The target is a phenylacetic acid degradation-like protein.

Target sequence: MTDSYAQFLGVEVENFGNGHATATLTIGGDHLNPHRTAHGALLYSVIGSALAAAANNDTHSGVVSSIHVDYLAPAYEGDQLVAVAELAERAAREDIFAIRLTRPADAVTVARASGRATRREKKPA

Starting minibinder sequence: MKRVLGHRGIRYKTKEGPAYIFALDVVDEETGERDELYVAVVDVPPEEAEKMSEDELLANALAHLEKLQ

Modelled complex:
Amino acid sequence: MTDSYAQFLGVEVENFGNGHATATLTIGGDHLNPHRTAHGALLYSVIGSALAAAANNDTHSGVVSSIHVDYLAPAYEGDQLVAVAELAERAAREDIFAIRLTRPADAVTVARASGRATRREKKPA
Amino acid sequence: MKRVLGHRGIRYKTKEGPAYIFALDVVDEETGERDELYVAVVDVPPEEAEKMSEDELLANALAHLEKLQ
């Protein structure tokens, strides 16, 4: 499955198929805000990439309906960031994910997020 | 002064190949505050890391964490 927006941003996505996915990005010059830290919208997009991947598997698709992000620390050009999305709660029609955006080199959590996706059952063609 | 209460390994994809982190459940021994840290396995080429046991990868991450503190 190709996420052309993630590809455009330079995000590498891996989906483990069990409500667990990662999205990885090394911050480049085009990712910065005017203060030369990683743009909040860029960080949001890395988180969203991990969430969108985690919401989908062989039995259902997930349509993301909300993401709440707390930005906790700045990130800079050259930093490698990893968003880790994990299923936290499954309700009748919705899945709730916990996402952590981290800089593994120094173990700093750059952002935390909670995301919600509505499940849709997949049907054979 | 953080004590590790639990851990799990996480593999992730980079442009140079797979890499590994550990999510560490920690407690600050002075305040009692709980947190979760994501600490990289470092200084191991991907080919070598894929041959290492989880215990070996964890030891690398814990050594890395010690250097950060």

Every structure and binding outcome here is a computed prediction, not a measurement.

The first trial is Tyr12Gln/Leu68His. Binder Tyr12, on strand 1, lies across target Thr22, Thr24 and Val82 and hydrogen-bonds to Gln80; Leu68, on helix 2, rests against target Asp106. The variant is predicted to engage the target far less strongly than the starting design, which remains the incumbent. No reliable pose emerges, though glutamine probably cannot cover the surface that the ring does.

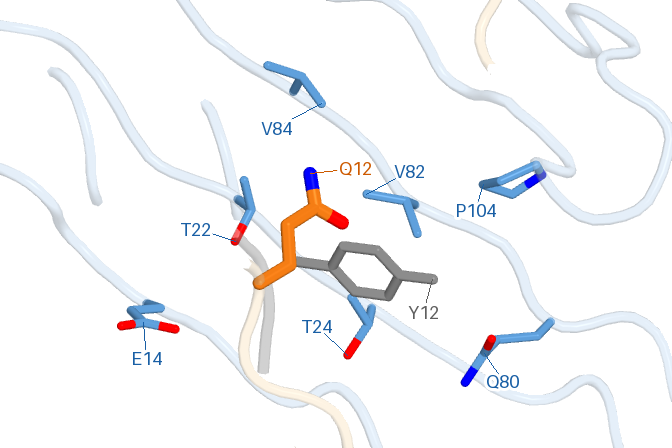
Tyr12Gln near target Thr22, Thr24, Gln80 and Val82, with the old side chain gray, the new one orange and target residues blue. Each close-up shows one of several predicted models, with close polar atoms joined by dashes; the text counts only contacts that most of the models share.

Next comes Arg8Lys/Leu68Arg. Binder Arg8, on strand 1, forms a salt bridge with target Glu86, and Leu68 meets target Asp106. The modelled hold is much looser, and the binder's placement is uncertain. Offering each acidic residue a positive charge is apparently not enough.

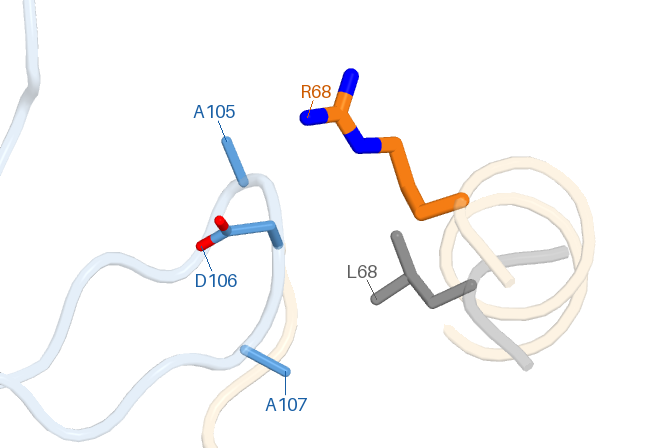
Leu68Arg beside target Ala105, Asp106 and Ala107.

Thr14Ile/His64Ile changes a loop threonine that grazes target Glu12, Thr24 and Gln80, and a helix 2 histidine that contacts target Ala105 and hydrogen-bonds to its backbone. The computed interface is much less stable, with no dependable pose. Isoleucine's side chain cannot make that hydrogen bond, but either substitution could be responsible.

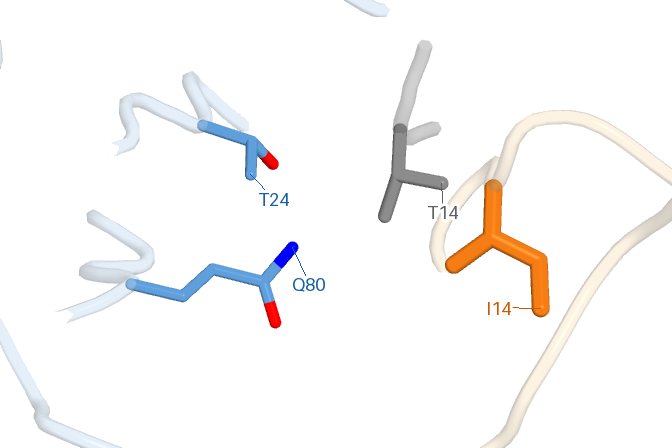
Thr14Ile beside target Thr24 and Gln80.

Glu36Tyr/Ala40Leu alters strand 3, where Glu36 brushes target Arg100 and Thr109, and Ala40 sits against target Pro104, their backbones hydrogen-bonded. In the prediction this looks like a far worse binder than the incumbent. It has no settled pose; with the backbones so close, leucine may simply lack room.

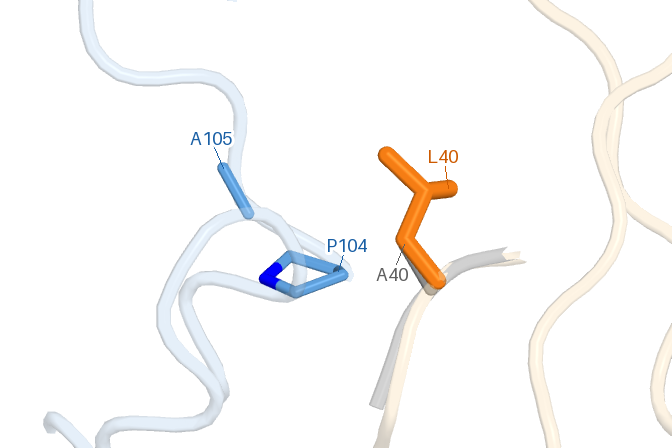
Ala40Leu beside target Pro104 and Ala105.

Arg11Pro/Ile21Met replaces a strand 1 arginine paired with target Glu14 and a strand 2 isoleucine touching target Pro104. The variant is predicted to engage the target far more strongly and becomes the incumbent. Pro11 lies against target Phe16, while Met21 spans target Val82 and Pro104. Binder Thr14 settles onto target Thr24 and Gln80, and Lys15 reaches target Gly10, although Tyr12 leaves target Thr24. Added nonpolar contact plausibly outweighs the lost salt bridge, but neither substitution can be credited alone.

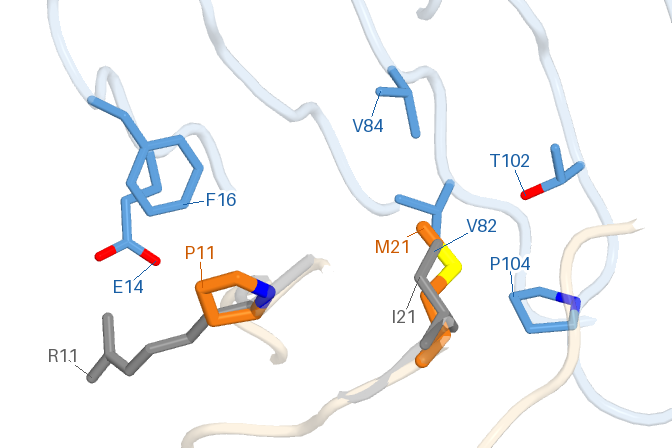
Arg11Pro and Ile21Met with target Glu14, Phe16, Val82 and Pro104.

On that background, Arg8Lys/Leu68His changes the binder's partners for target Glu86 and Asp106, respectively. The expected effect is a much looser hold. His68 still contacts Asp106, but Lys8 only skims target His20 and Glu86. The salt bridge is gone, perhaps because lysine lacks arginine's reach and broad charged tip.

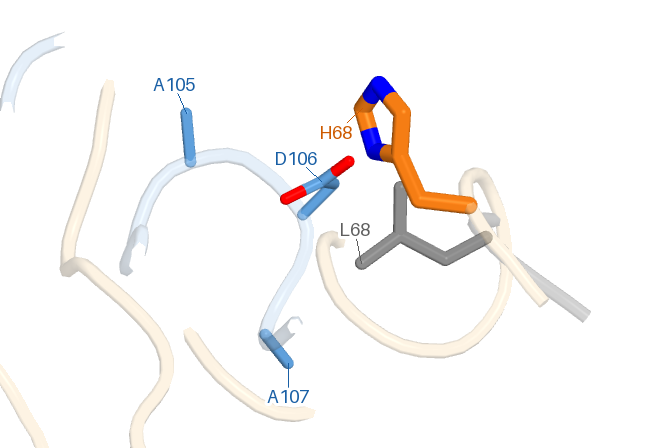
Leu68His beside target Ala105, Asp106 and Ala107.

In Tyr38Pro/Leu65Phe, the outgoing strand 3 tyrosine covers target Val84, Arg100 and Thr102, while the helix 2 leucine has no persistent target contact. The modelled interface is more stable, and both substitutions are carried forward. Pro38 nestles against target Thr102, Ala107 and Val108, and binder Glu36 now forms a salt bridge with Arg100, though Thr14 slips from target Thr24 and Gln80. Removing the bulky tyrosine may let that charge pair form. Phe65 makes no steady contact either, so any contribution is probably indirect.

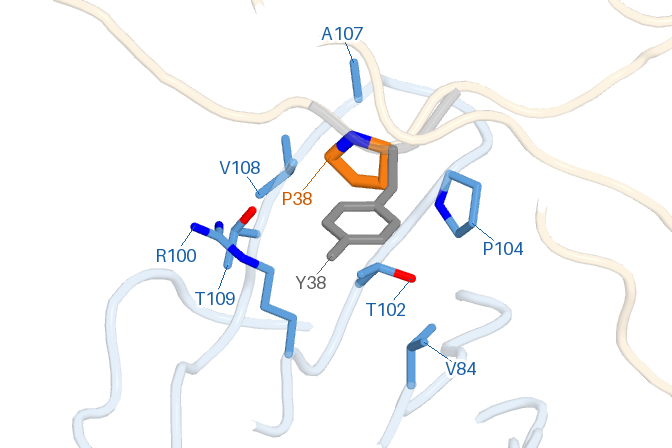
Tyr38Pro among target Val84, Arg100, Thr102, Ala107 and Val108.

Ile10Leu/Leu68Met exchanges hydrophobic residues at two sites: Ile10, on strand 1, rests on target Val84, and Leu68 on target Asp106. As modelled, this looks like a far worse binder. Met68 touches target Asp106 and Ala107, but Leu10 hardly reaches Val84. Other contacts shuffle, with binder Lys13 gaining a salt bridge to target Glu14 and Met21 losing target Pro104. Isoleucine's branching near the backbone, well suited to a strand, may help seat this edge.

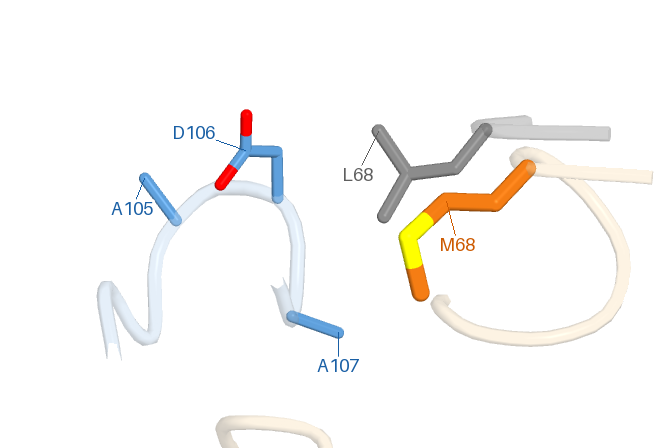
Leu68Met beside target Ala105, Asp106 and Ala107.

Pro11Arg/Met21Gln replaces the proline on target Phe16 and the methionine across target Val82 and Pro104. The variant is predicted to engage the target about as strongly as the incumbent, which stays. Arg11 recovers its salt bridge with target Glu14 and also touches Phe16; Gln21 keeps Pro104 and hydrogen-bonds to target Thr102. Proline therefore seems dispensable at position 11, and polar contacts may compensate for the lost packing on Val82.

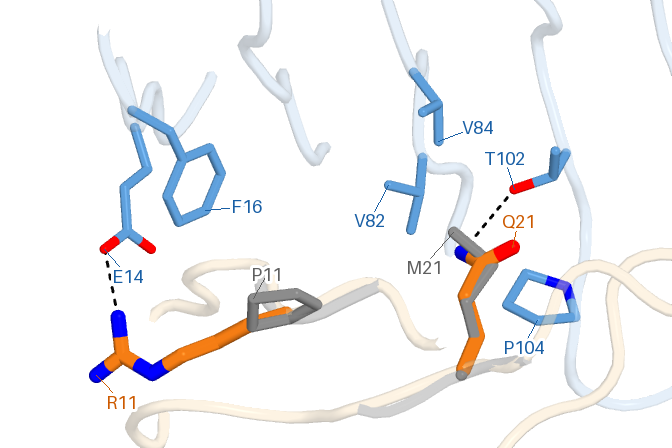
Pro11Arg and Met21Gln with target Glu14, Phe16, Thr102 and Pro104.

Ile10Val/Glu36Tyr shortens the side chain on target Val84 and replaces the glutamate paired with target Arg100. The computed hold is looser. Val10 still meets Val84, and Tyr36 lies against Arg100 without a salt bridge. Losing the charge pair is a likely cost, though valine's smaller surface could contribute.

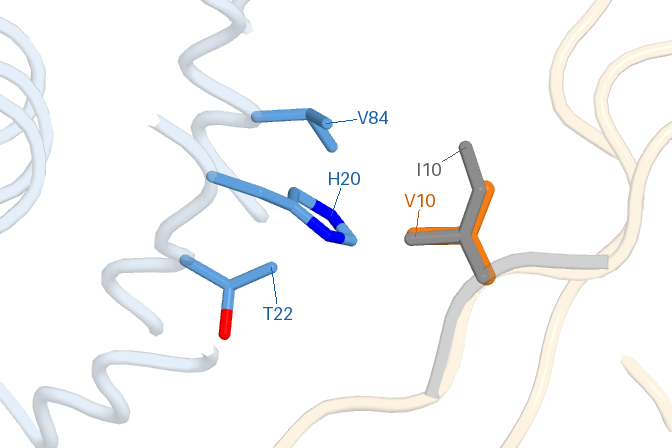
Ile10Val near target His20, Thr22 and Val84.

Pro38Tyr/His64Lys restores tyrosine where proline touches target Thr102, Ala107 and Val108, and changes the histidine on target Ala105. The interface is predicted to be less stable. Lys64 keeps the hydrogen bond to Ala105 but not the packing. Tyr38 resumes its former contacts, while binder Ile10 loses target Val84 and Glu36 loses target Arg100. This fits the idea that the tyrosine competes with its neighbours, although Lys64 may share the blame.

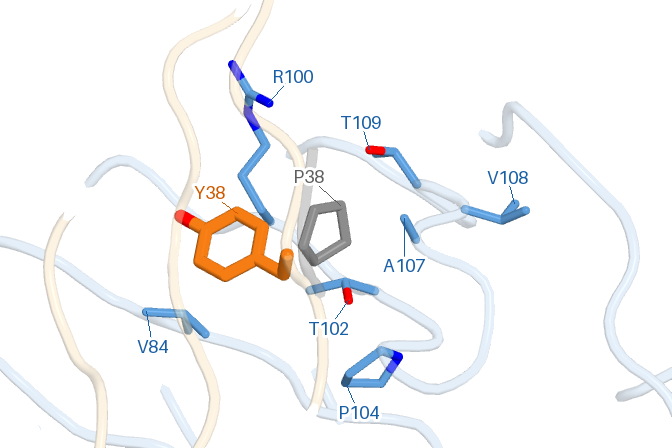
Pro38Tyr among target Val84, Arg100, Thr102, Ala107 and Val108.

Thr14His/Ala40Trp enlarges the loop residue that skims target Glu12, Thr24 and Gln80, and the alanine against target Pro104. The prediction makes this look like a far worse binder. Its pose cannot be trusted, but tryptophan plausibly prevents the close backbone approach at Pro104.

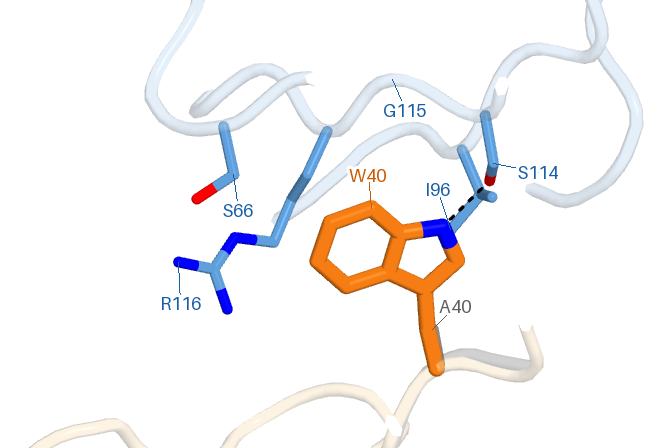
Ala40Trp, with the old binder laid onto the new pose, near target Ser66, Ile96, Ser114, Gly115 and Arg116.

Ile10Phe/His64Glu changes the residues contacting target Val84 and Ala105, respectively. The variant is expected to engage the target far less strongly. Phe10 spreads over target His20, Val84 and Glu86, but Glu64 loses the hydrogen bond and scarcely touches Ala105, and binder Lys13 leaves target Glu14. Glutamate may be unwelcome so near target Asp106, and the larger ring may also disturb strand 1.

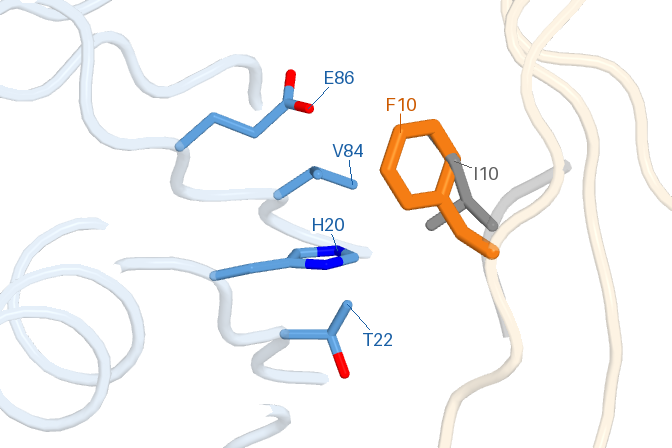
Ile10Phe near target His20, Thr22, Val84 and Glu86.

Glu36Ala/Ala40Trp replaces the salt-bridge partner of target Arg100 and the alanine on target Pro104. The predicted hold is much looser, and no convincing pose is found. Every variant with a bulky residue at position 40 has behaved this way, which suggests crowding, here possibly compounded by the missing charge.

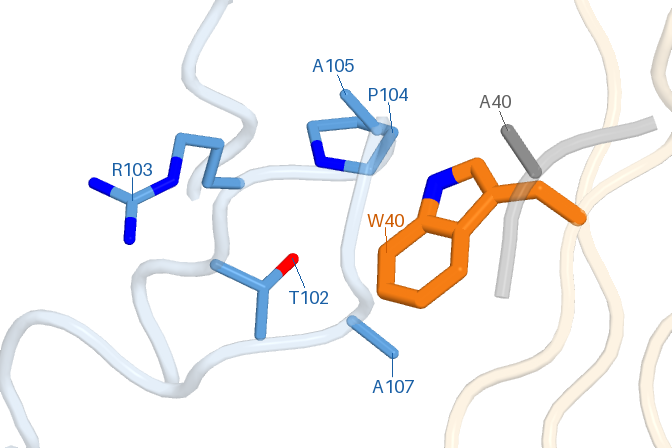
Ala40Trp near target Thr102, Arg103, Pro104 and Ala105.

Arg8Asn/Leu68Lys swaps the arginine paired with target Glu86 and the leucine against target Asp106. The modelled interface is much less stable. Neither new side chain keeps a lasting target contact; binder Tyr12 regains target Thr24, while Lys13 loses target Glu14. Asparagine is uncharged and probably too short to reach Glu86, and the flexible lysine may prefer solvent.

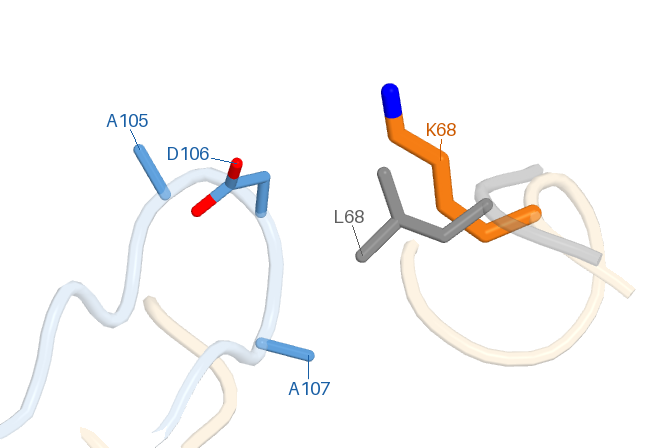
Leu68Lys beside target Ala105, Asp106 and Ala107.

Tyr12Ile/Ala40Ser replaces the ring over target Thr22 and Val82 and the alanine against target Pro104. In the model, this looks like a far worse binder. Yet both positions keep their partners, Ser40 adds a hydrogen bond to the Pro104 backbone, and binder Glu36 gains a backbone hydrogen bond with target Arg100. The contacts do not explain this result.

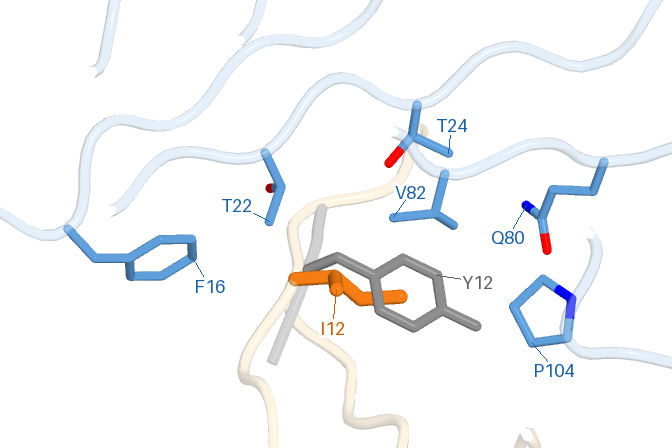
Tyr12Ile near target Thr22, Thr24, Gln80 and Val82.

The best design overall carries Arg11Pro/Ile21Met/Tyr38Pro/Leu65Phe. It is predicted to bind far better than the starting design, with a confidently modelled interface.

Final sequence: MKRVLGHRGIPYKTKEGPAYMFALDVVDEETGERDELPVAVVDVPPEEAEKMSEDELLANALAHFEKLQ

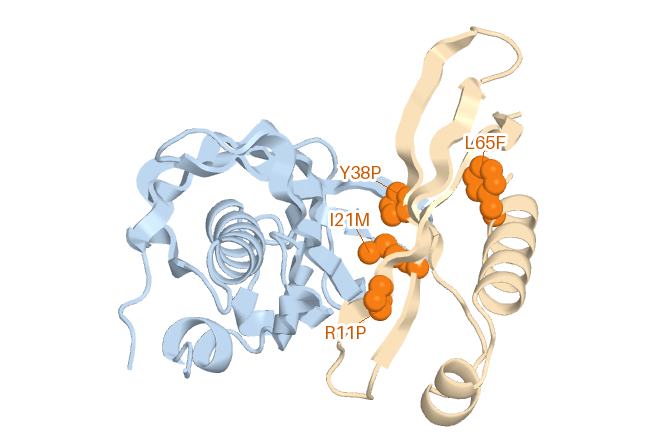
The whole final complex, with the target pale blue, the binder pale orange and side chains that differ from the start as orange spheres.

The predictions favor a binder that covers the target's exposed strands with snug, largely nonpolar contacts: Ile10 on target Val84, Tyr12 on target Thr22 and Val82, and compact Pro38 against target Thr102, Ala107 and Val108. Binder positions 11 and 21, facing target Phe16 and Pro104, allow more latitude, since proline with methionine and arginine with glutamine fare about equally. Complementary charges flank this surface, with Arg8 on target Glu86, Lys13 and Lys15 on target Glu12, and Glu36 on target Arg100. Along the target loop from Pro104 to Asp106, the preferred binder residues are small Ala40, hydrogen-bonding His64 and nonpolar Leu68.

The predictions disfavor bulk at position 40, reshaping Ile10, removing the Tyr12 ring, replacing His64 or Leu68, and giving up the salt bridges of Arg8 or Glu36. Because the substitutions all come in pairs, each single-position preference remains an inference.